# Nanobody substitutions at a strand and loop surface of a putative esterase

This site on a putative esterase from *Pedobacter antarcticus* mixes charged, polar and hydrophobic groups across several strands, a loop and the C-terminal tail. A binder must cover the nonpolar surface without leaving buried polar groups unpaired. All structures and binding effects described here are computed predictions, not experimental findings.

Target sequence: MKVRDYECDIQGIVNNSVYQNYLEHARHEYLQHNNVSFADMHNQGVDPVVARIDMAFKTPLKPGDVFVVKINVQKEGIKYVFHQAIYRKADMKLCLKARVDTVVVVDGKLTSSFPEFDKLVMNE

Starting nanobody (VHH): EVQLVESGGGQVETGGSLRLSCQASGSYFSRYDMAWFRQRPGKEREFVATIDDYNGETTYGSSVKGRFTISRDNAKSTVYLQMNSLKPEDTAVYYCYAPVAWRQSWGQGTQVTVSS

This is the structural model for those sequences.
Amino acid sequence: MKVRDYECDIQGIVNNSVYQNYLEHARHEYLQHNNVSFADMHNQGVDPVVARIDMAFKTPLKPGDVFVVKINVQKEGIKYVFHQAIYRKADMKLCLKARVDTVVVVDGKLTSSFPEFDKLVMNE
Amino acid sequence: EVQLVESGGGQVETGGSLRLSCQASGSYFSRYDMAWFRQRPGKEREFVATIDDYNGETTYGSSVKGRFTISRDNAKSTVYLQMNSLKPEDTAVYYCYAPVAWRQSWGQGTQVTVSS
Repeated sequence: MKVRDYECDIQGIVNNSVYQNYLEHARHEYLQHNNVSFADMHNQGVDPVVARIDMAFKTPLKPGDVFVVKINVQKEGIKYVFHQAIYRKADMKLCLKARVDTVVVVDGKLTSSFPEFDKLVMNE
Repeated sequence: EVQLVESGGGQVETGGSLRLSCQASGSYFSRYDMAWFRQRPGKEREFVATIDDYNGETTYGSSVKGRFTISRDNAKSTVYLQMNSLKPEDTAVYYCYAPVAWRQSWGQGTQVTVSS
């Protein structure tokens, strides 16, 4: 499933902090689409924590550009790595690639896996 | 990783029509946007068309809008490019493409030649 966010059009100059908001919104939509409940996680004492974000800026987005965010989740040891890419919809130009390293903390302790997040992983 | 195989290329006269097909492999075709790009002799690859994975929304490059139509059949894991009113400048290798977040996937290309 693809995440789209037309509400993320930015007046004036699109800056680096805005791209993080686009990526975060896309992760939220991806979790919801895959039936991962934040309320259930919170009630179980489960906290997903972003440990690292790497972004590579390829082609700038301009105000009024329509874009799509692509997500592929991989498991690397204890990390759930969200690979994300932003494509400009008009010509499918790659605008940004990102890697978001997420770990799961249960009652203040790092865990090696969490079943709700395991179902997000794409094995192909 | 999705694998993509184009077919349907060939020679056609100016004003003619041709339909390209792209057969995809892998488990997740319905989750991918699909696109066509082309590379004309001596030029870089250029965008031709894209089709959305879910709602079927389409976008076209300005040089082909109104003449080309992209479509998909998710049951057959296939994307199509219907090319009408062909011109000599449409002569190119046409590539099927799946824009993804991980390990990009291109087809091998199919030659279209439009004679005067």

Numbering is sequential along each chain rather than by an antibody scheme. Each trial modifies the baseline, the best design so far.

## CDR3 at the strands and CDR1 at the tail

In trial 1, the A101P+W102Y variant is predicted to perform far worse than the baseline. In the starting CDR3, Ala101 lies against target Lys70, Ile71, His83 and Gln84, and Trp102 against target Asn72 and His83. The variant has no reliable modelled placement, and this trial cannot separate the two substitutions.

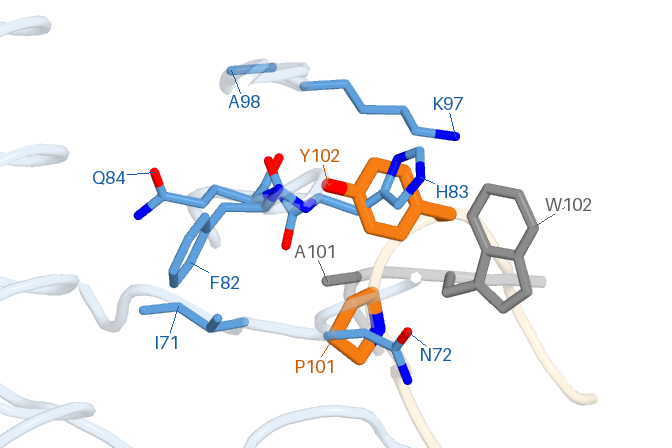
A101P+W102Y overlaid on the earlier pose near target Ile71, Asn72, His83 and Gln84, with old side chains gray, new ones orange and target residues blue. Each close-up shows one of several predicted models, with close polar atoms joined by dashes; the text counts only contacts that most of the models share.

Trial 2, A101P alone, gives a large loss in predicted affinity. Proline removes the backbone NH and restricts the loop, which may hinder its fit in this design, but the pose is too uncertain to tell.

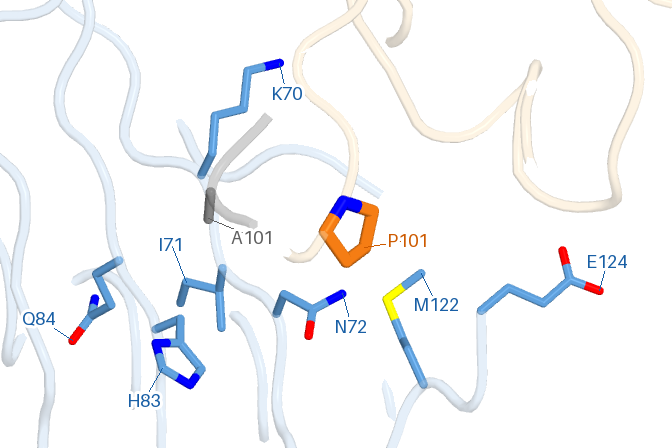
A101P overlaid on the earlier pose beside target Lys70, Ile71, His83 and Gln84.

Trial 3, Y28N+P99Y, is predicted to be affinity-reducing. Binder Tyr28 in CDR1 originally meets target Met122 and Glu124, while binder Pro99 in CDR3 meets target Tyr87 and Met92. The new contacts cannot be assigned, and either lost aromatic surface at 28 or added bulk at 99 could be responsible.

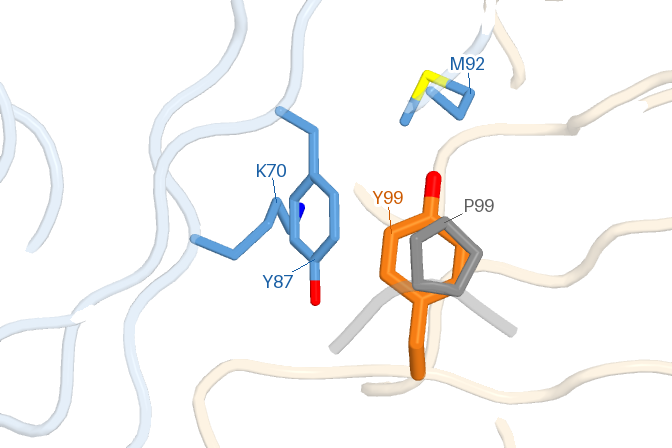
P99Y with target Lys70, Tyr87 and Met92.

Compared with the baseline, W102Y in trial 4 is computed to be far worse. Tyrosine remains aromatic but may cover target Asn72 and His83 less well than tryptophan in this setting. No dependable pose is available to check this.

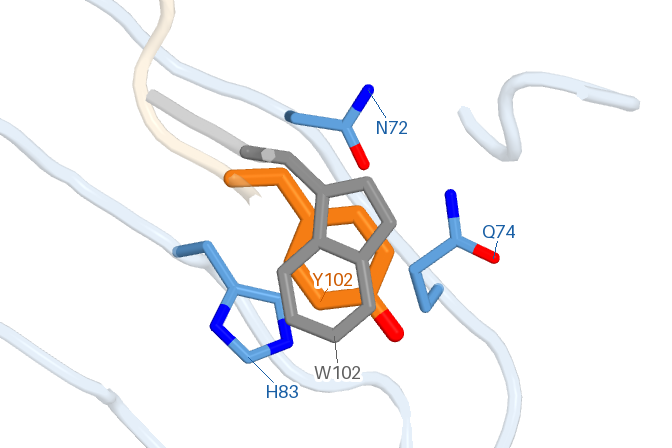
W102Y with target Asn72, Gln74 and His83.

In trial 5, P99D sharply decreases predicted affinity. The placement is uncertain, but a carboxylate would plausibly be costly to bury where proline rests against target Tyr87 and Met92.

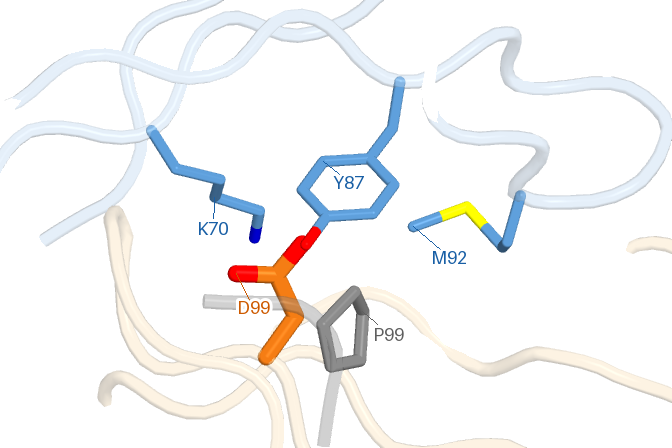
P99D overlaid on the earlier pose near target Lys70, Tyr87 and Met92.

W102Q, in trial 6, is expected to make a far looser binder. A flexible amide replaces the ring system beside target Asn72 and His83, and the complex is poorly defined. Together with W102Y, this suggests that the starting loop depends on tryptophan's broad surface.

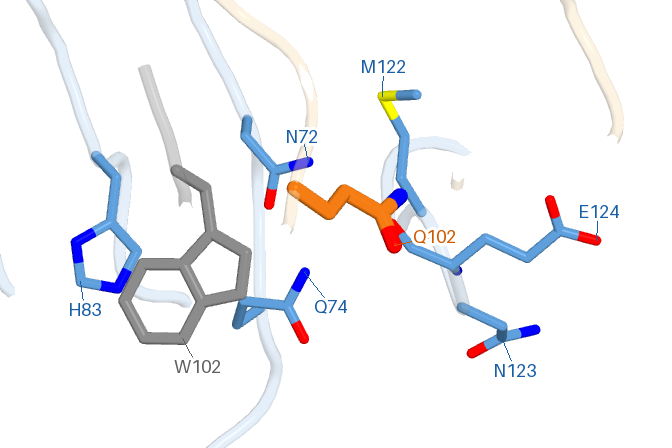
W102Q overlaid on the earlier pose near target Asn72, Gln74 and His83.

## CDR2 at the periphery

In trial 7, the D53H variant is predicted to perform far better than the baseline. Neither aspartate nor histidine at this CDR2 position keeps a steady contact with the target. Elsewhere, binder Ala101 gains contact with target Asn72, and binder Gln104 gains a hydrogen bond to target Lys97. Removing a negative charge may alter loop shape or electrostatics, but direct contacts do not explain the gain. D53H is carried forward.

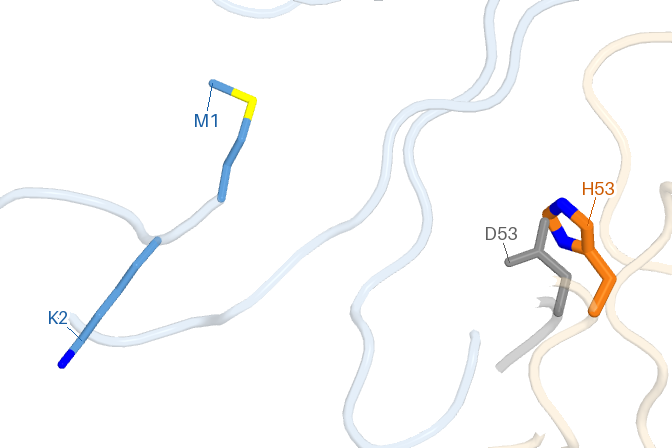
D53H with target Met1 and Lys2.

## The CDR3 contact patch and CDR1 position 31

Trial 8 applies A101P to the His53 baseline and gives a large loss in predicted affinity. Alanine here touches target Lys70, Ile71, Asn72 and Gln84, whereas the proline variant cannot be placed reliably. Binder His53 is therefore not enough to accommodate proline.

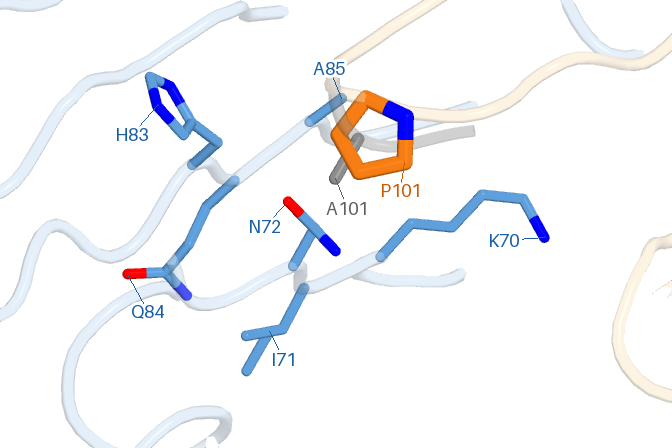
A101P with target Lys70, Ile71, Asn72 and Gln84.

Trial 9, P99M, is classed by the prediction as affinity-reducing. Methionine contacts target Lys70 in place of Tyr87 and Met92, and the binder shifts. Binder Arg31 gains contacts with target Leu120 and Met122, and binder Phe47 with target Met92. However, binder Val100 loses its backbone hydrogen bond to target Tyr87, and binder Ala101 and Trp102 leave target Asn72. The compact proline ring may help keep CDR3 aligned with the strands.

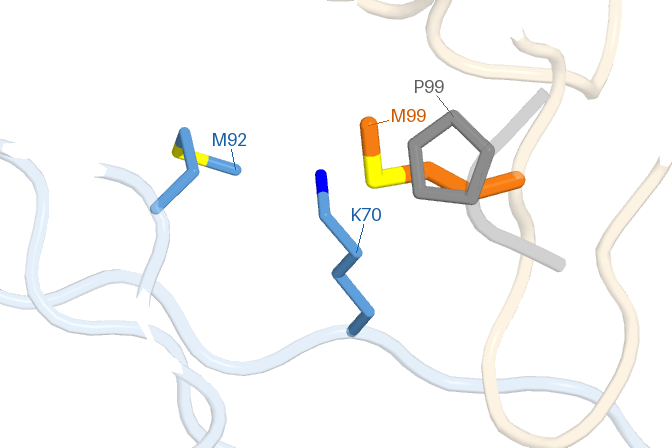
P99M near target Lys70 and Met92, with the old binder overlaid on the new pose.

Relative to the baseline, R31D in trial 10 is computed to be worse. Arginine only grazes target Met122, and aspartate makes no lasting contact. Binder Glu1 and Ala101 gain contacts with target Glu124 and His83, respectively, but binder Tyr28, Ala101 and Gln104 lose theirs with target Glu124, Asn72 and Tyr87. A negative charge may be unfavorable near the acidic end of the target's tail.

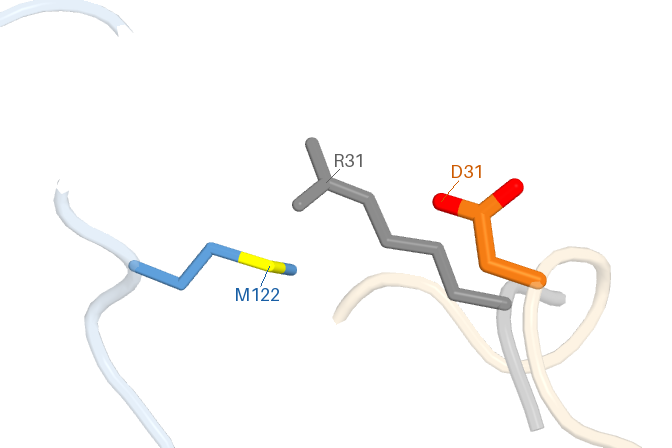
R31D with target Met122.

In trial 11, A101P+W102Y increases predicted affinity. Binder Pro101 keeps alanine's contacts with target Lys70, Ile71, Asn72 and Gln84, adds His83 and Ala85, and forms a backbone hydrogen bond to Asn72. Binder Tyr102 retains target His83 but gives up tryptophan's contacts with Asn72 and Gln74. Hydrogen bonds also rearrange: binder Ser27 gains them to target Glu124 and binder Arg31 to the target Leu120 backbone, while those from binder Tyr32 to target Glu124 and from binder Val100 and Gln104 to target Tyr87 disappear.

The same pair fares far worse without His53 (trial 1), as does proline with His53 and Trp102 (trial 8), so the benefit appears to depend on the combination. One inference is that the smaller aromatic ring lets proline settle against the strands when His53 is present. Both substitutions join the baseline.

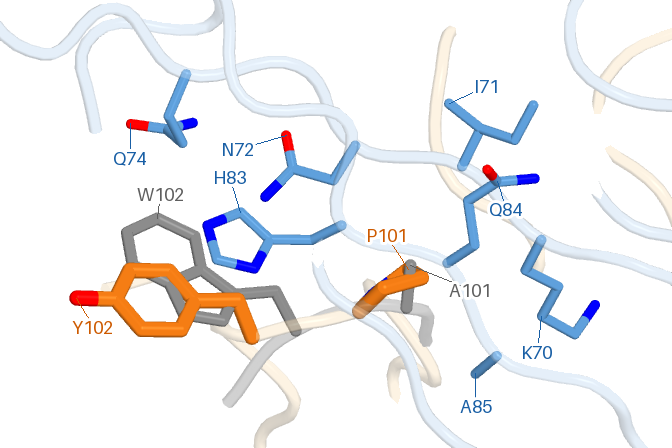
A101P+W102Y with target Lys70, Ile71, Asn72, His83, Gln84 and Ala85.

P99W, in trial 12, is expected to loosen binding greatly. Tryptophan keeps proline's contacts with target Lys70 and Tyr87 and adds Met92, while binder Asp33 and Asp52 gain interactions with target Lys70. Yet binder Ser27 loses its backbone hydrogen bond to target Glu124, and binder Tyr97 its hydrogen bond to target Tyr87. The added bulk may disturb polar pairings that matter more than the extra packing.

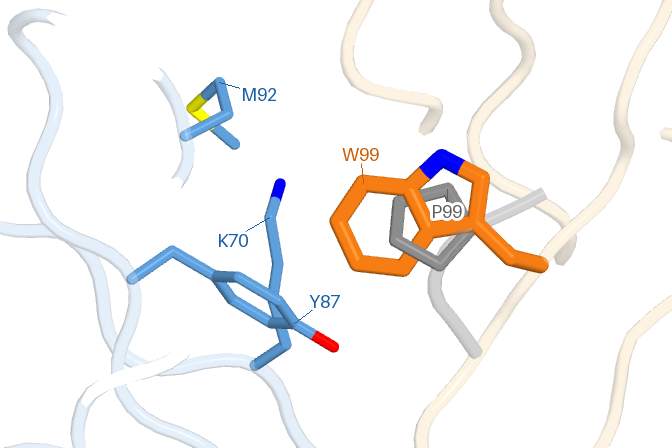
P99W with target Lys70, Tyr87 and Met92.

## Contacts across the tail, loop and strands

In trial 13, the R31V variant is predicted to perform far worse than the baseline. Binder Arg31 now donates a hydrogen bond to the target Leu120 backbone and lies along Met122. The variant's pose is unresolved, but valine, like aspartate, lacks arginine's reach and side-chain donors, which may explain both losses.

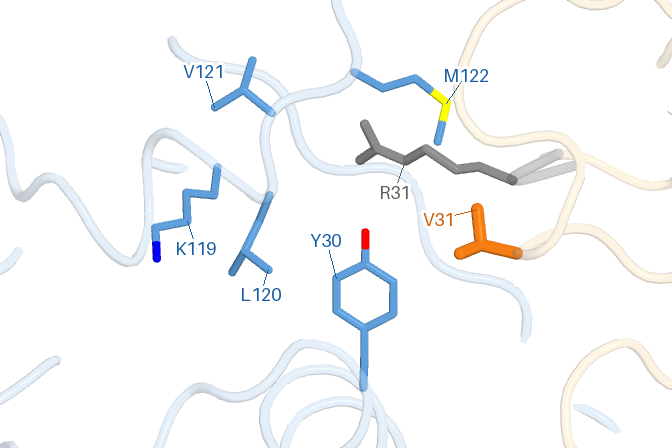
R31V with target Lys119, Leu120, Val121 and Met122.

Trial 14, S27D+T59P, gives a large loss in modelled affinity. Binder Ser27 hydrogen-bonds to target Glu124, while binder Thr59 in CDR2 only brushes target Lys89. Aspartate could repel the glutamate and proline could distort the binder's backbone, but no trustworthy pose or single substitution separates these possibilities.

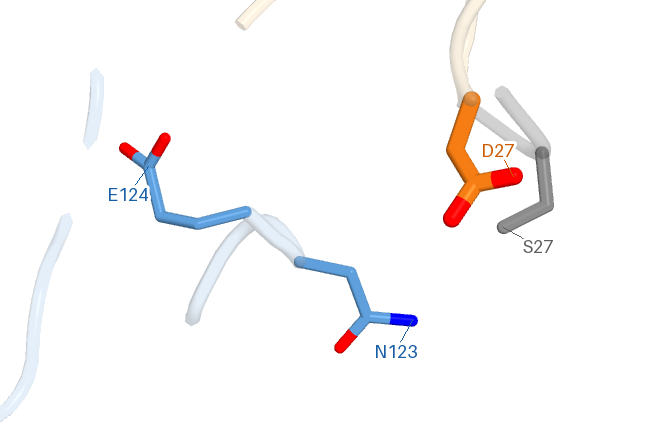
S27D with target Asn123 and Glu124.

Trial 15, P101V, is predicted to be strongly affinity-reducing. Proline's close fit against target Lys70 to Asn72 and His83 to Ala85 gives way to an undefined arrangement. Valine is also nonpolar and similar in size, so ring shape or backbone restraint probably matters in this loop.

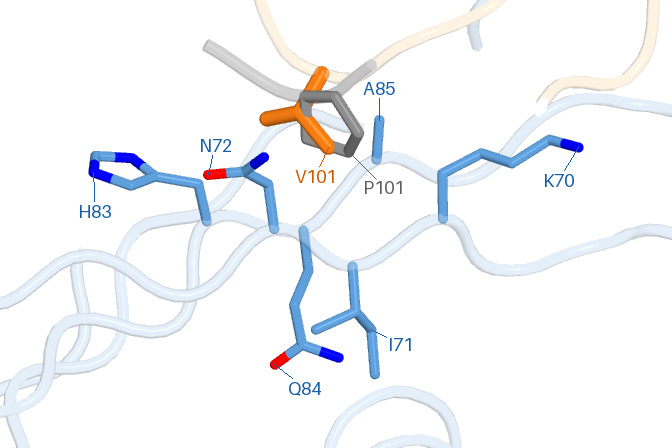
P101V with target Lys70 to Asn72 and His83 to Ala85.

Against the baseline, T50P+T59D in trial 16 is computed to be far worse. Binder Thr50 rests on target Met92, and binder Thr59 lies at the edge of target Lys89. Aspartate might pair with that lysine, but no reliable pose supports this. Proline may disrupt the strand leading into the CDR2 turn, although neither substitution is isolated.

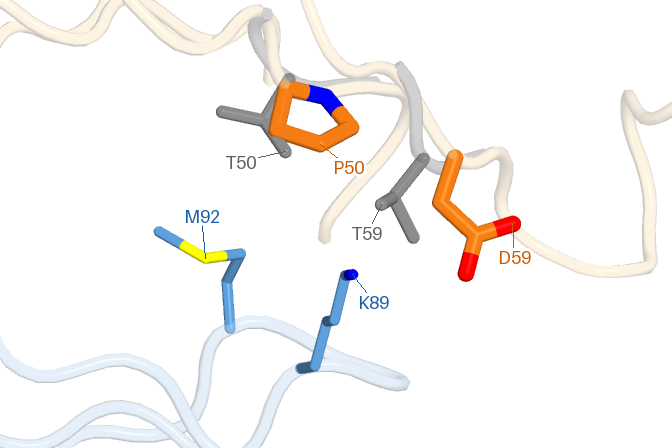
T50P+T59D overlaid on the earlier pose near target Lys89 and Met92.

In trial 17, Y54R+Y102F greatly decreases predicted affinity. Binder Tyr54 contacts His33 on a target helix, and binder Tyr102 contacts target His83. The substitutions replace the first ring with a flexible cation and remove the hydroxyl from the second. The resulting placement is uncertain, and either change could account for the loss.

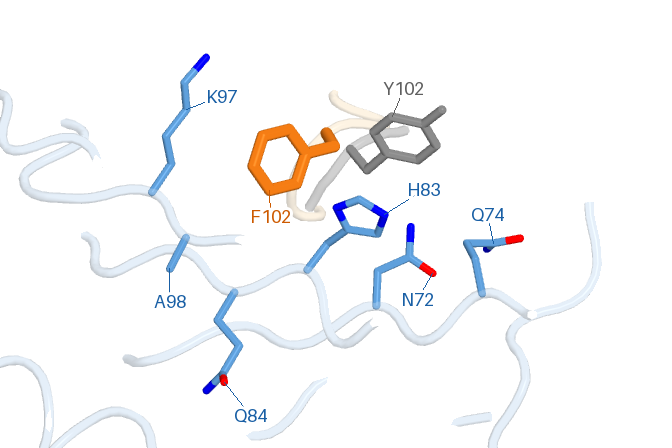
Y102F with target Asn72, Gln74, His83 and Lys97.

## The assembled interface

The best design is D53H+A101P+W102Y, from trial 11. It is predicted to bind far better than the starting nanobody, and its interface is modelled with confidence.

Final sequence: EVQLVESGGGQVETGGSLRLSCQASGSYFSRYDMAWFRQRPGKEREFVATIDHYNGETTYGSSVKGRFTISRDNAKSTVYLQMNSLKPEDTAVYYCYAPVPYRQSWGQGTQVTVSS

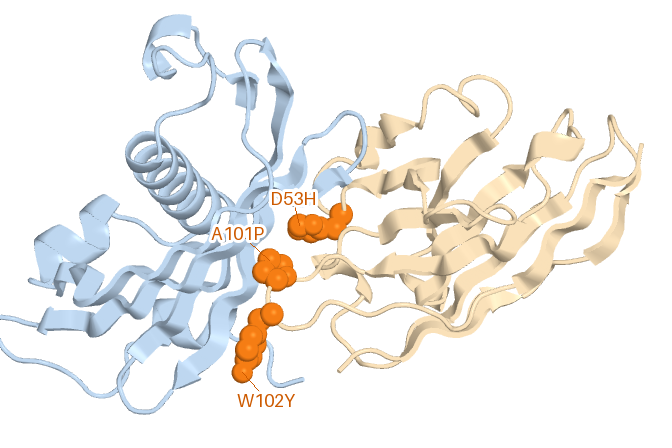
The whole final complex, with the target pale blue, the binder pale orange and the D53H+A101P+W102Y side chains as orange spheres.

The predictions favor a compact, restrained CDR3 on the target's strands: Pro99 against target Lys70 and Tyr87, Pro101 across the strands bearing target Asn72 and His83, and Tyr102 against that histidine. Binder Pro101 and Tyr102 are favored only together and alongside His53, which seems to act indirectly.

At the tail, the predictions favor hydrogen-bond donors and broad packing surfaces, with binder Ser27 meeting target Glu124, binder Arg31 reaching the target Leu120 backbone, and binder Tyr28 and Tyr32 covering target Met122. The modelled interface also pairs binder Asp33 and Glu57 with target Lys70 and Lys89, binder Phe47 and Thr50 with target Met92, and binder Tyr54 with target His33, though none is tested alone.

The predictions disfavor bulky or acidic replacements at binder position 99, short side chains at 31, valine at 101, and changing either 101 or 102 without regard to its neighbor. Prolines at 50 or 59 and aspartate at 27 also look unfavorable, on the weaker evidence of paired substitutions.